Swaps in a minibinder against a glutathione peroxidase

The target is a glutathione peroxidase from Gammaproteobacteria.

Target sequence: MMHVHEYMFRSIRGVTLSLERWTGQPLLLVNTASESQFAHQLRKLQELNQEYMPSGLIVLGIPCNDFGDKEPLDGDDLDAHYWDTHRVNFPITEKVEIIGPRPHPLFIALREEYSNDILPTGNFFKYLFDREGDLLEHWPSEIEPDDSAVHHQIERNVSSWYL

Starting binder sequence: MSEEERRERLRRKLLGTLMSFANYGVDMDPGENLERMFESIKDLLEEFGVEVEAEDVKELYEESEDDEELIEEVVKLLDQ

Predicted complex (target, then binder):
Amino acid sequence: MMHVHEYMFRSIRGVTLSLERWTGQPLLLVNTASESQFAHQLRKLQELNQEYMPSGLIVLGIPCNDFGDKEPLDGDDLDAHYWDTHRVNFPITEKVEIIGPRPHPLFIALREEYSNDILPTGNFFKYLFDREGDLLEHWPSEIEPDDSAVHHQIERNVSSWYL
Amino acid sequence: MSEEERRERLRRKLLGTLMSFANYGVDMDPGENLERMFESIKDLLEEFGVEVEAEDVKELYEESEDDEELIEEVVKLLDQ
Repeated sequence: MMHVHEYMFRSIRGVTLSLERWTGQPLLLVNTASESQFAHQLRKLQELNQEYMPSGLIVLGIPCNDFGDKEPLDGDDLDAHYWDTHRVNFPITEKVEIIGPRPHPLFIALREEYSNDILPTGNFFKYLFDREGDLLEHWPSEIEPDDSAVHHQIERNVSSWYL
Repeated sequence: MSEEERRERLRRKLLGTLMSFANYGVDMDPGENLERMFESIKDLLEEFGVEVEAEDVKELYEESEDDEELIEEVVKLLDQ
């Protein structure tokens, strides 16, 4: 059984990003593409981060170019674009593949546990994992981060938390 | 929205912002992390109708003993 906190990435700045650091916290995982028609959702994810970080939610952005070549930048250019254009201050990973020839291990595990139908078919799919690292819910591109369904599921799965 | 509700909304968003930079910024150059934090607080204040410079936020940060004090000093800017 896959548990999301057992996976690691490199951050957008090239440093190891182990999700174990957030063990016991719910995680909203989103595959992103800064040149997508859905790129406005980065700002809404920022607003979710501002609202729910005090309650323990981690928002994680995973840049991916697999869905229409909407994430062409790499390295320092990618980081600069996310900050300069979208003011993102929640965690962003290095760009990864999801449906390409070398998918990130998290997406391999997700497919194996929940079938191929769980994987993103577009940019800005959203996956909410609970405190134990199990998948609770997912939403396609068209469901905005500020949708009441997204807020409802987050609120059922966070608690008051002060760091 | 009442003035108290407006202040409470800002407090919550400020806390979330500070926690983001404290938790995610540990892997970033500390000077760059602080600069991004000041810009983010400036942007948040602009959403609430308050115009400041990032340097003004930096001064409040440097004068504050902890995050709770910083939050309250920033919230006071709604009264200008």

All structures and outcomes here are computed predictions, and none has been tested experimentally.

Trial 1 is E47L, in the binder's second helix, and the interaction with the target is predicted to be preserved. Neither glutamate nor leucine holds a steady contact here, which may be why losing the charge matters so little. The starting design remains the parent sequence, the best so far and the basis for the next trial.

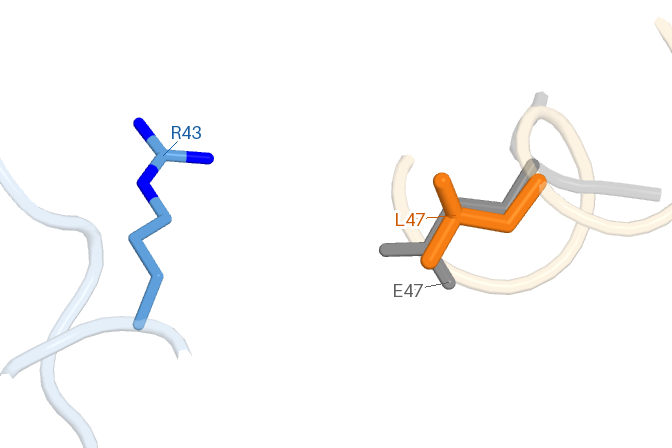
E47L near target Arg43, with the old side chain in gray, the new one in orange and the target residue in blue. The close-ups each come from a single predicted structure, whose polar contacts are dashed; the text follows the consensus of the predictions, so the two can differ.

Trial 2 combines R12Y, M19Q and Y24W in the first helix, and the predicted effect is much weaker binding. Binder Tyr24 lies against target Trp22, Met53, Phe90 and Pro91, whereas tryptophan keeps only Pro91 and shifts toward Ser11, Ile12 and Ile92. Binder Gln19 loses methionine's contact with target Pro54, and position 12 trades a hydrogen bond to the target's Glu51 backbone for contacts with Pro54 and Ser55. Poorer coverage of the hydrophobic patch is a plausible cause, though no swap is isolated. None is kept.

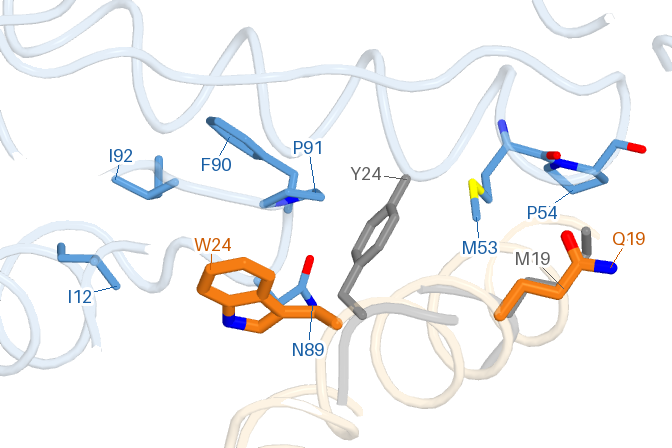
Y24W and M19Q with target Ile12, Met53, Pro54, Phe90 and Pro91.

Trial 3 tests S20T, in the first helix, and its predicted binding is better than that of the parent sequence. Threonine retains the hydrogen bond to target Asn49 and also rests against target Asn89, which gains a hydrogen bond from binder Ser40. The added methyl group probably improves the fit without sacrificing the hydroxyl. S20T is carried forward.

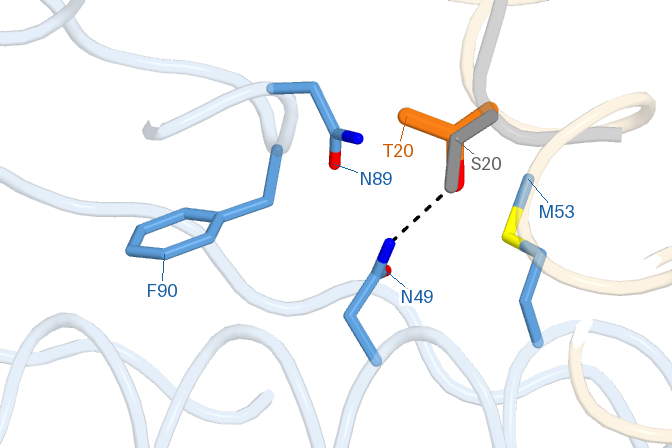
S20T with target Asn49, Met53, Asn89 and Phe90.

In trial 4, L44F in the second helix is predicted to make a poorer binder. Leucine only grazes target Gln50, while phenylalanine presses against it. The added contact does not explain the loss, though a rigid ring may fit badly beside this polar residue. The binder keeps Leu44.

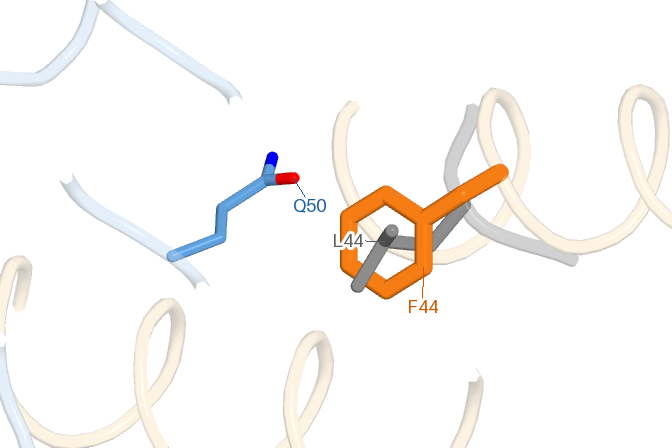
L44F beside target Gln50.

Trial 5, N23H with D43A, is a predicted loss for binding. In the first helix, His23 still touches target Met53 and makes a backbone hydrogen bond to target Arg21. In the second, Ala43 cannot replace aspartate's salt bridge to target Arg87. That missing charge pair is a reasonable suspect, but the histidine could contribute too. Both swaps are dropped.

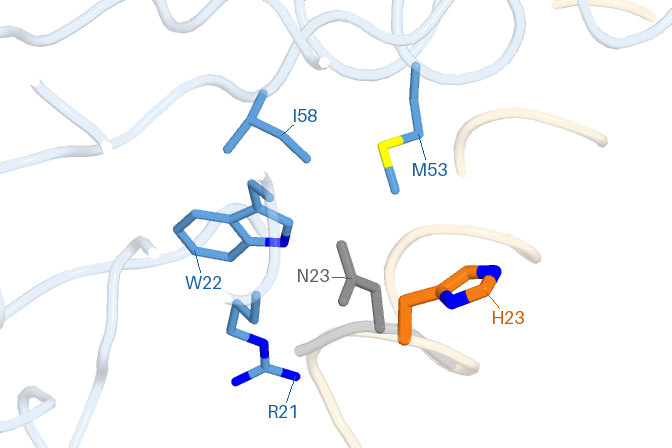
N23H with target Arg21, Trp22, Met53 and Ile58.

Trial 6 is L44Y, and its modelled effect on binding is negative. Tyrosine leans on target Gln50 and hydrogen bonds to it, while binder Lys13 loses its own contact with that residue. Phenylalanine also does worse than leucine, so aromatic bulk seems unwelcome with or without a hydroxyl. The parent sequence stands.

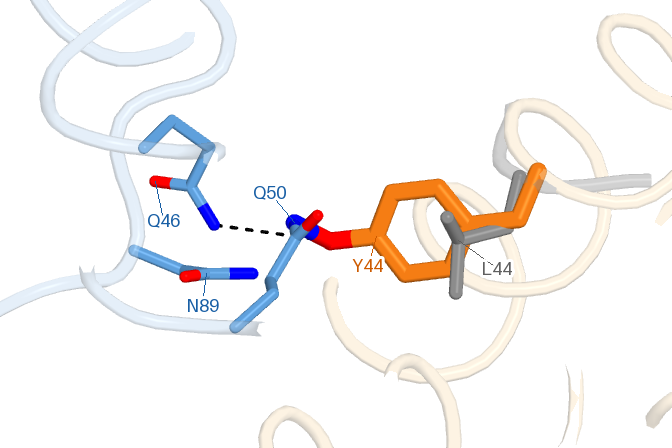
L44Y with target Gln46, Gln50 and Asn89.

Trial 7 makes D27E, in the loop after the first helix, and the predicted interaction stays about as strong. Glutamate keeps the contact with target Val15 and the salt bridge to Arg21, and its longer reach adds a hydrogen bond to target Ser11. That bond may be worth little in competition with water. The swap is not adopted.

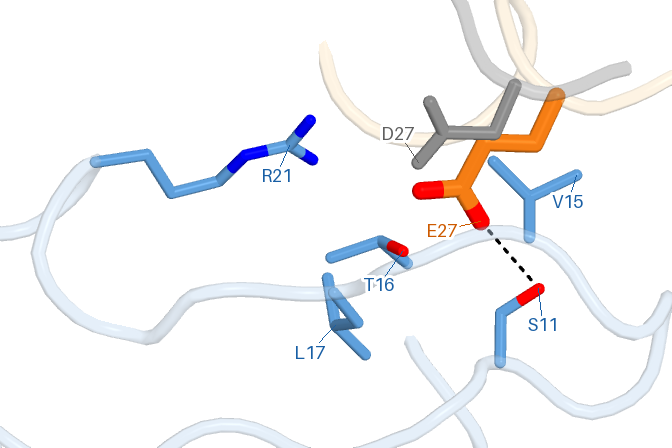
D27E with target Ser11, Val15 and Arg21.

Trial 8 is E39Q, in the second helix, and binding is expected to get neither stronger nor weaker. Both side chains lie against target Trp83, and glutamine also touches target Arg87. The negative charge appears dispensable, and the parent sequence is unchanged.

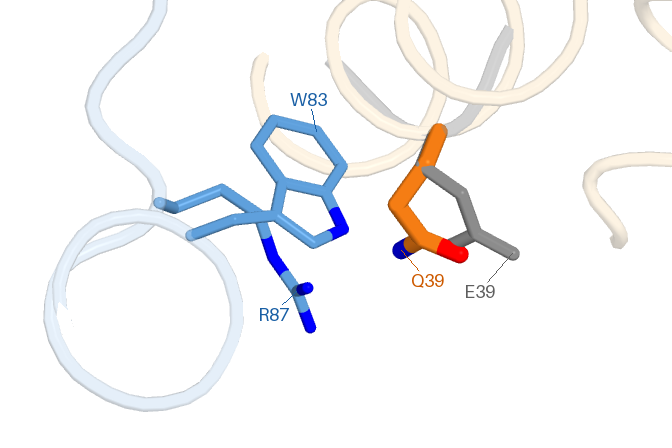
E39Q with target Trp83 and Arg87.

Trial 9 pairs E32Q with E39R in the same helix, and the computed binding is about equivalent. Binder position 32 loses a salt bridge to target Arg13 but also escapes the like charge of target Asp79, so those effects may cancel. Binder Arg39 still touches target Trp83, although it brings positive charge near target Arg87. Neither swap is retained.

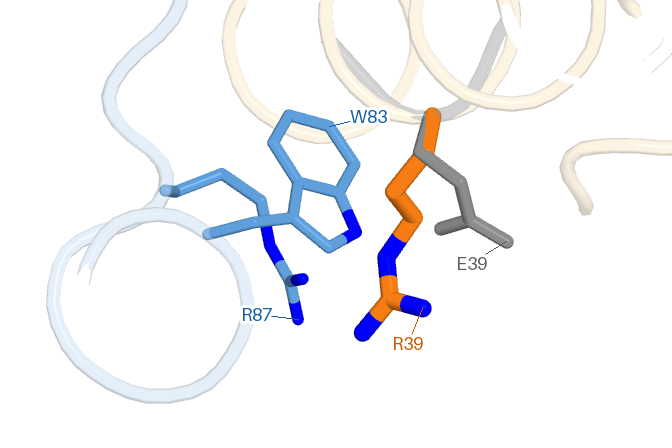
E39R with target Trp83 and Arg87.

In trial 10, the first-helix swaps L18I, T20S and N23K are expected to give a poorer binder. Position 18 has no lasting target contact either way, and Lys23 touches target Met53 as asparagine does. Binder Ser20 keeps its contacts with target Asn49 and Asn89, but binder Ser40 loses its hydrogen bond to the latter. Undoing S20T probably accounts for some of the decline, and the set is discarded.

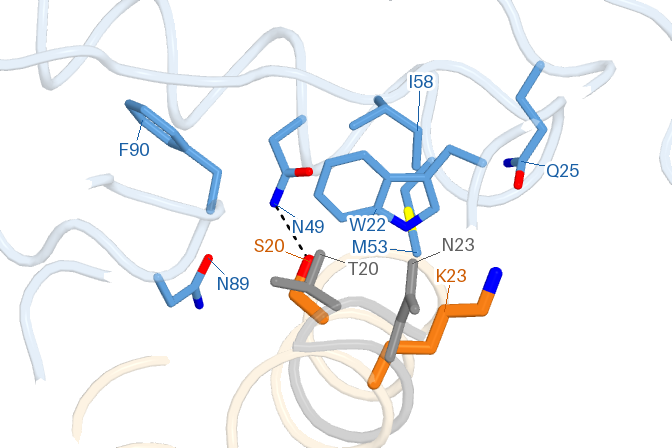
T20S and N23K with target Trp22, Asn49, Met53 and Asn89.

Trial 11 brings together T20S, N23Q and L44A, a computed loss for binding. Binder Ser20 keeps the bond to target Asn49, but target Asn89 loses both its packing with position 20 and its bond from binder Ser40. Binder Gln23 adds a backbone hydrogen bond to target Arg21, while Ala44 falls short of target Gln50. This again fits a preference for threonine at position 20, without clearing the other swaps. The parent sequence stays.

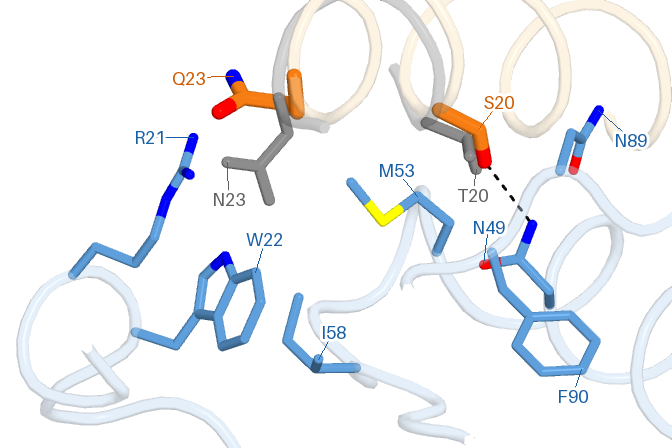
N23Q and T20S with target Arg21, Asn49, Met53 and Asn89.

Trial 12 is D27N, and its predicted effect is neutral. Asparagine gives up the salt bridge to target Arg21 and the packing against Val15, and merely brushes target Arg13. These loop contacts apparently contribute little. The binder keeps Asp27.

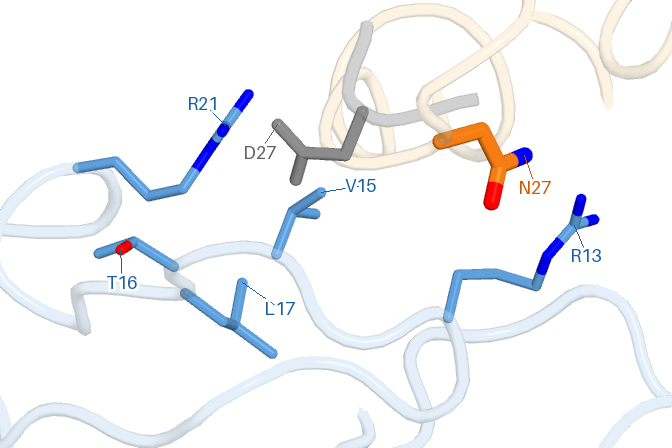
D27N with target Arg13, Val15 and Arg21.

Trial 13 introduces G16A, D27P and S40A, and the modelled interaction is greatly weakened. Binder Gly16, in the first helix, skims target Asn49, Gln50, Met53 and Pro54, and alanine puts a methyl group against Gln50 and Pro54. Binder Pro27 loses the salt bridge to target Arg21, and Ala40 cannot make serine's hydrogen bond to target Asn89. Crowding at position 16, a constrained loop and the missing hydroxyl could each contribute. None is carried forward.

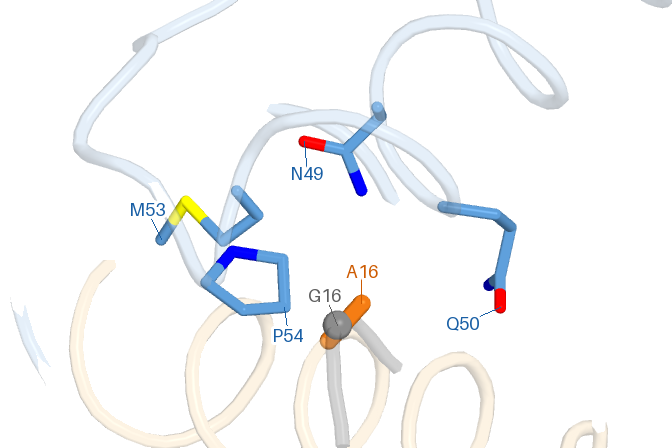
G16A with target Asn49, Gln50, Met53 and Pro54.

Trial 14 combines N23E and Y24F, and the predicted effect is stronger binding. Binder Glu23 stays against target Met53 and adds a salt bridge and backbone hydrogen bond to Arg21, plus a hydrogen bond to Trp22. Binder Tyr24 packs only against target Pro91 in the current parent sequence, whereas Phe24 also reaches target Trp22 and Met53 and makes a backbone hydrogen bond to Arg13. An acid beside arginine and a nonpolar ring in a hydrophobic patch both make chemical sense, but the credit cannot be divided. Both join the parent sequence.

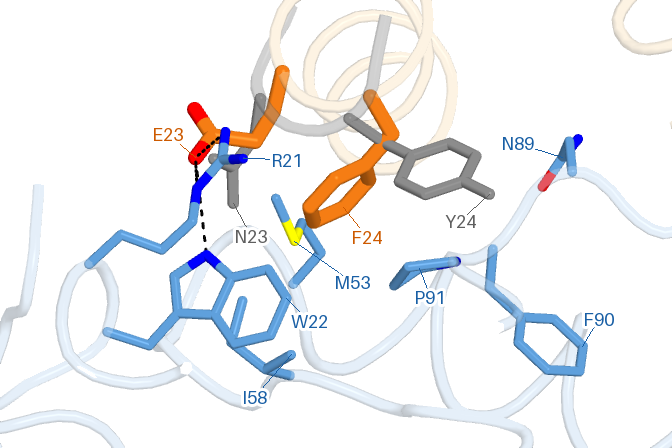
Y24F and N23E with target Arg21, Trp22, Met53 and Pro91.

Trial 15 tests E23Q with R36D, and predicted binding is far worse. Binder Gln23 loses the salt bridge to target Arg21 and the hydrogen bond to Trp22. In the second helix, position 36 exchanges a salt bridge to target Asp79 for one to target Arg13 and adds a hydrogen bond to Trp83. Binder Phe24 also slips off target Met53. Either lost charge pair could matter, and both swaps are rejected.

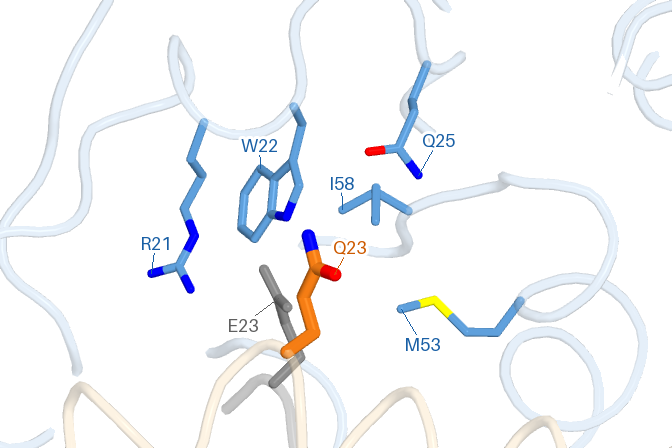
E23Q with target Arg21, Trp22 and Met53.

In trial 16, K13M, E47D and E68K are predicted to make a better binder. In the first helix, Met13 extends lysine's contact with target Gln50 to target Glu47 and Glu51. Binder Asp47 gains a salt bridge to target Arg43, though it remains near the like charge of target Glu47. In the fourth helix, Lys68 reaches target Leu163, where glutamate has no steady contact, and binder Glu8, Arg12 and Leu15 now meet target Trp161. Engaging the target's C-terminal tail may help, but no swap is tested alone. All are carried forward.

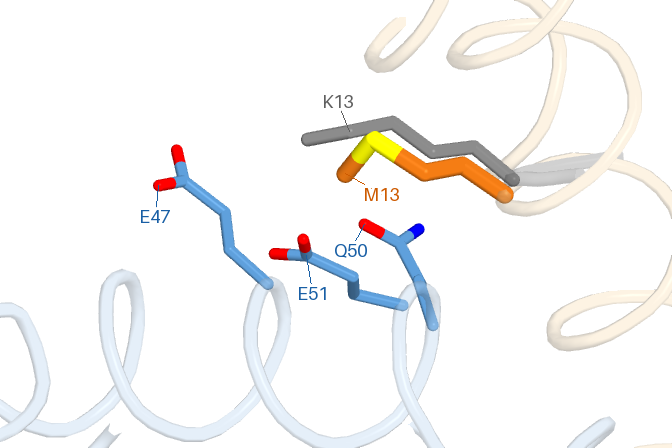
K13M with target Glu47, Gln50 and Glu51.

Trial 17, L44H with K68E, is a large predicted loss for binding. Binder His44 gains a hydrogen bond to target Gln50. Returning position 68 to glutamate loses target Leu163, and the first helix's contacts with target Trp161 disappear too. The tail contacts thus come and go with binder Lys68, suggesting that it supports them, although other rings at position 44 are predicted to be unfavorable on their own. The parent sequence is kept.

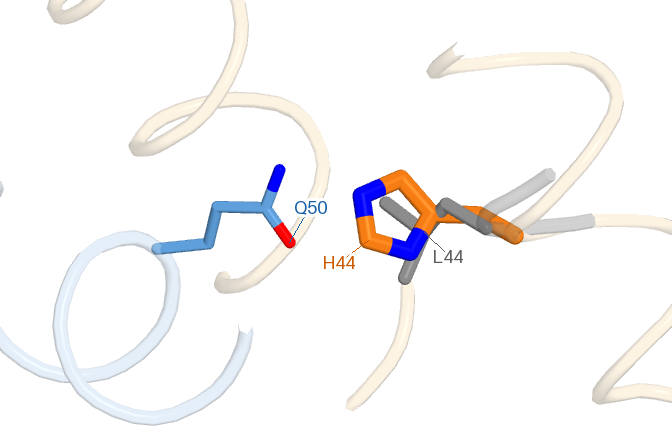
L44H beside target Gln50.

Trial 18 repeats D27E on the updated parent sequence, and the computed effect on binding is neutral. Glutamate again keeps the contact with target Val15 and adds a hydrogen bond to target Ser11, which seems to bring little benefit in either background. The binder retains Asp27.

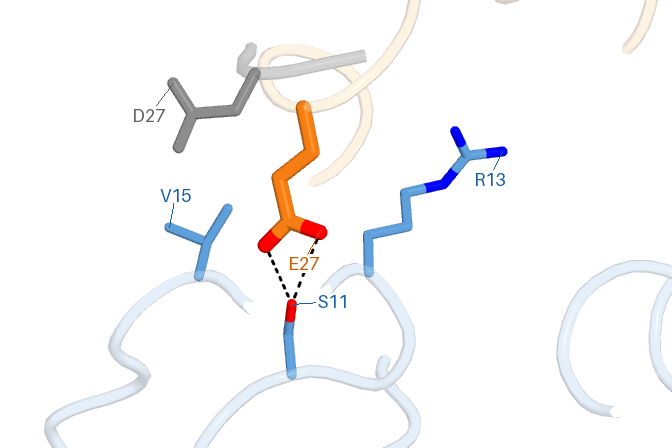
D27E with target Ser11, Arg13 and Val15.

The best design overall comes from trial 16 and carries K13M, S20T, N23E, Y24F, E47D and E68K. It is predicted to bind far better than the starting design, and its interface is modelled with confidence.

Final binder sequence: MSEEERRERLRRMLLGTLMTFAEFGVDMDPGENLERMFESIKDLLEDFGVEVEAEDVKELYEESEDDKELIEEVVKLLDQ

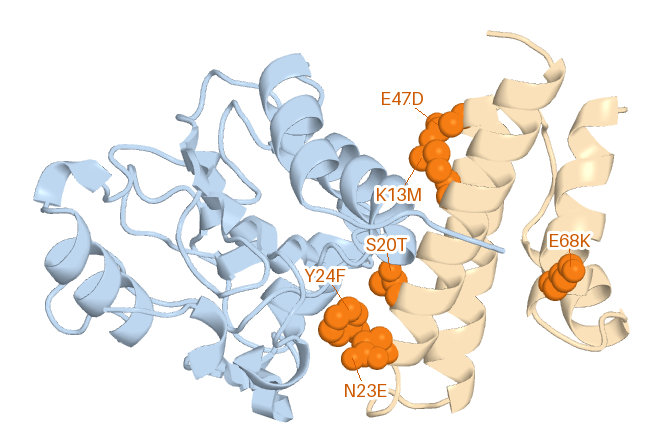
The final complex, with the target in pale blue, the binder in pale orange and side chains that differ from the start as orange spheres.

For this target, the predictions favor a first helix that covers the hydrophobic surface with well-sized nonpolar side chains. Binder Phe24 sits against target Trp22, Met53, Ile58 and Pro91, binder Met19 and Leu15 cover target Pro54, and binder Met13 lies along target Glu47, Gln50 and Glu51. Beside these, they favor threonine at position 20 for target Asn49 and Asn89, and glutamate at 23 for target Arg21 and Trp22. Only the threonine's benefit is shown by a lone swap.

Around that core, the favored design pairs binder Arg36, Asp43 and Asp47 with target Asp79, Arg87 and Arg43, respectively. It also keeps binder Ser40 bonded to target Asn89 and binder Lys68 against the target's tail. Binder positions 27, 32 and 39 tolerate the polar replacements tried, with no predicted gain.

The clearest thing to avoid is an aromatic ring at binder position 44. Combined swaps also argue, less directly, against tryptophan at 24, glutamine at 19, alanine in place of Gly16, proline at 27 and acids at 36 or 68. An extra hydrogen bond at the edge of this interface is not enough by itself to improve predicted binding.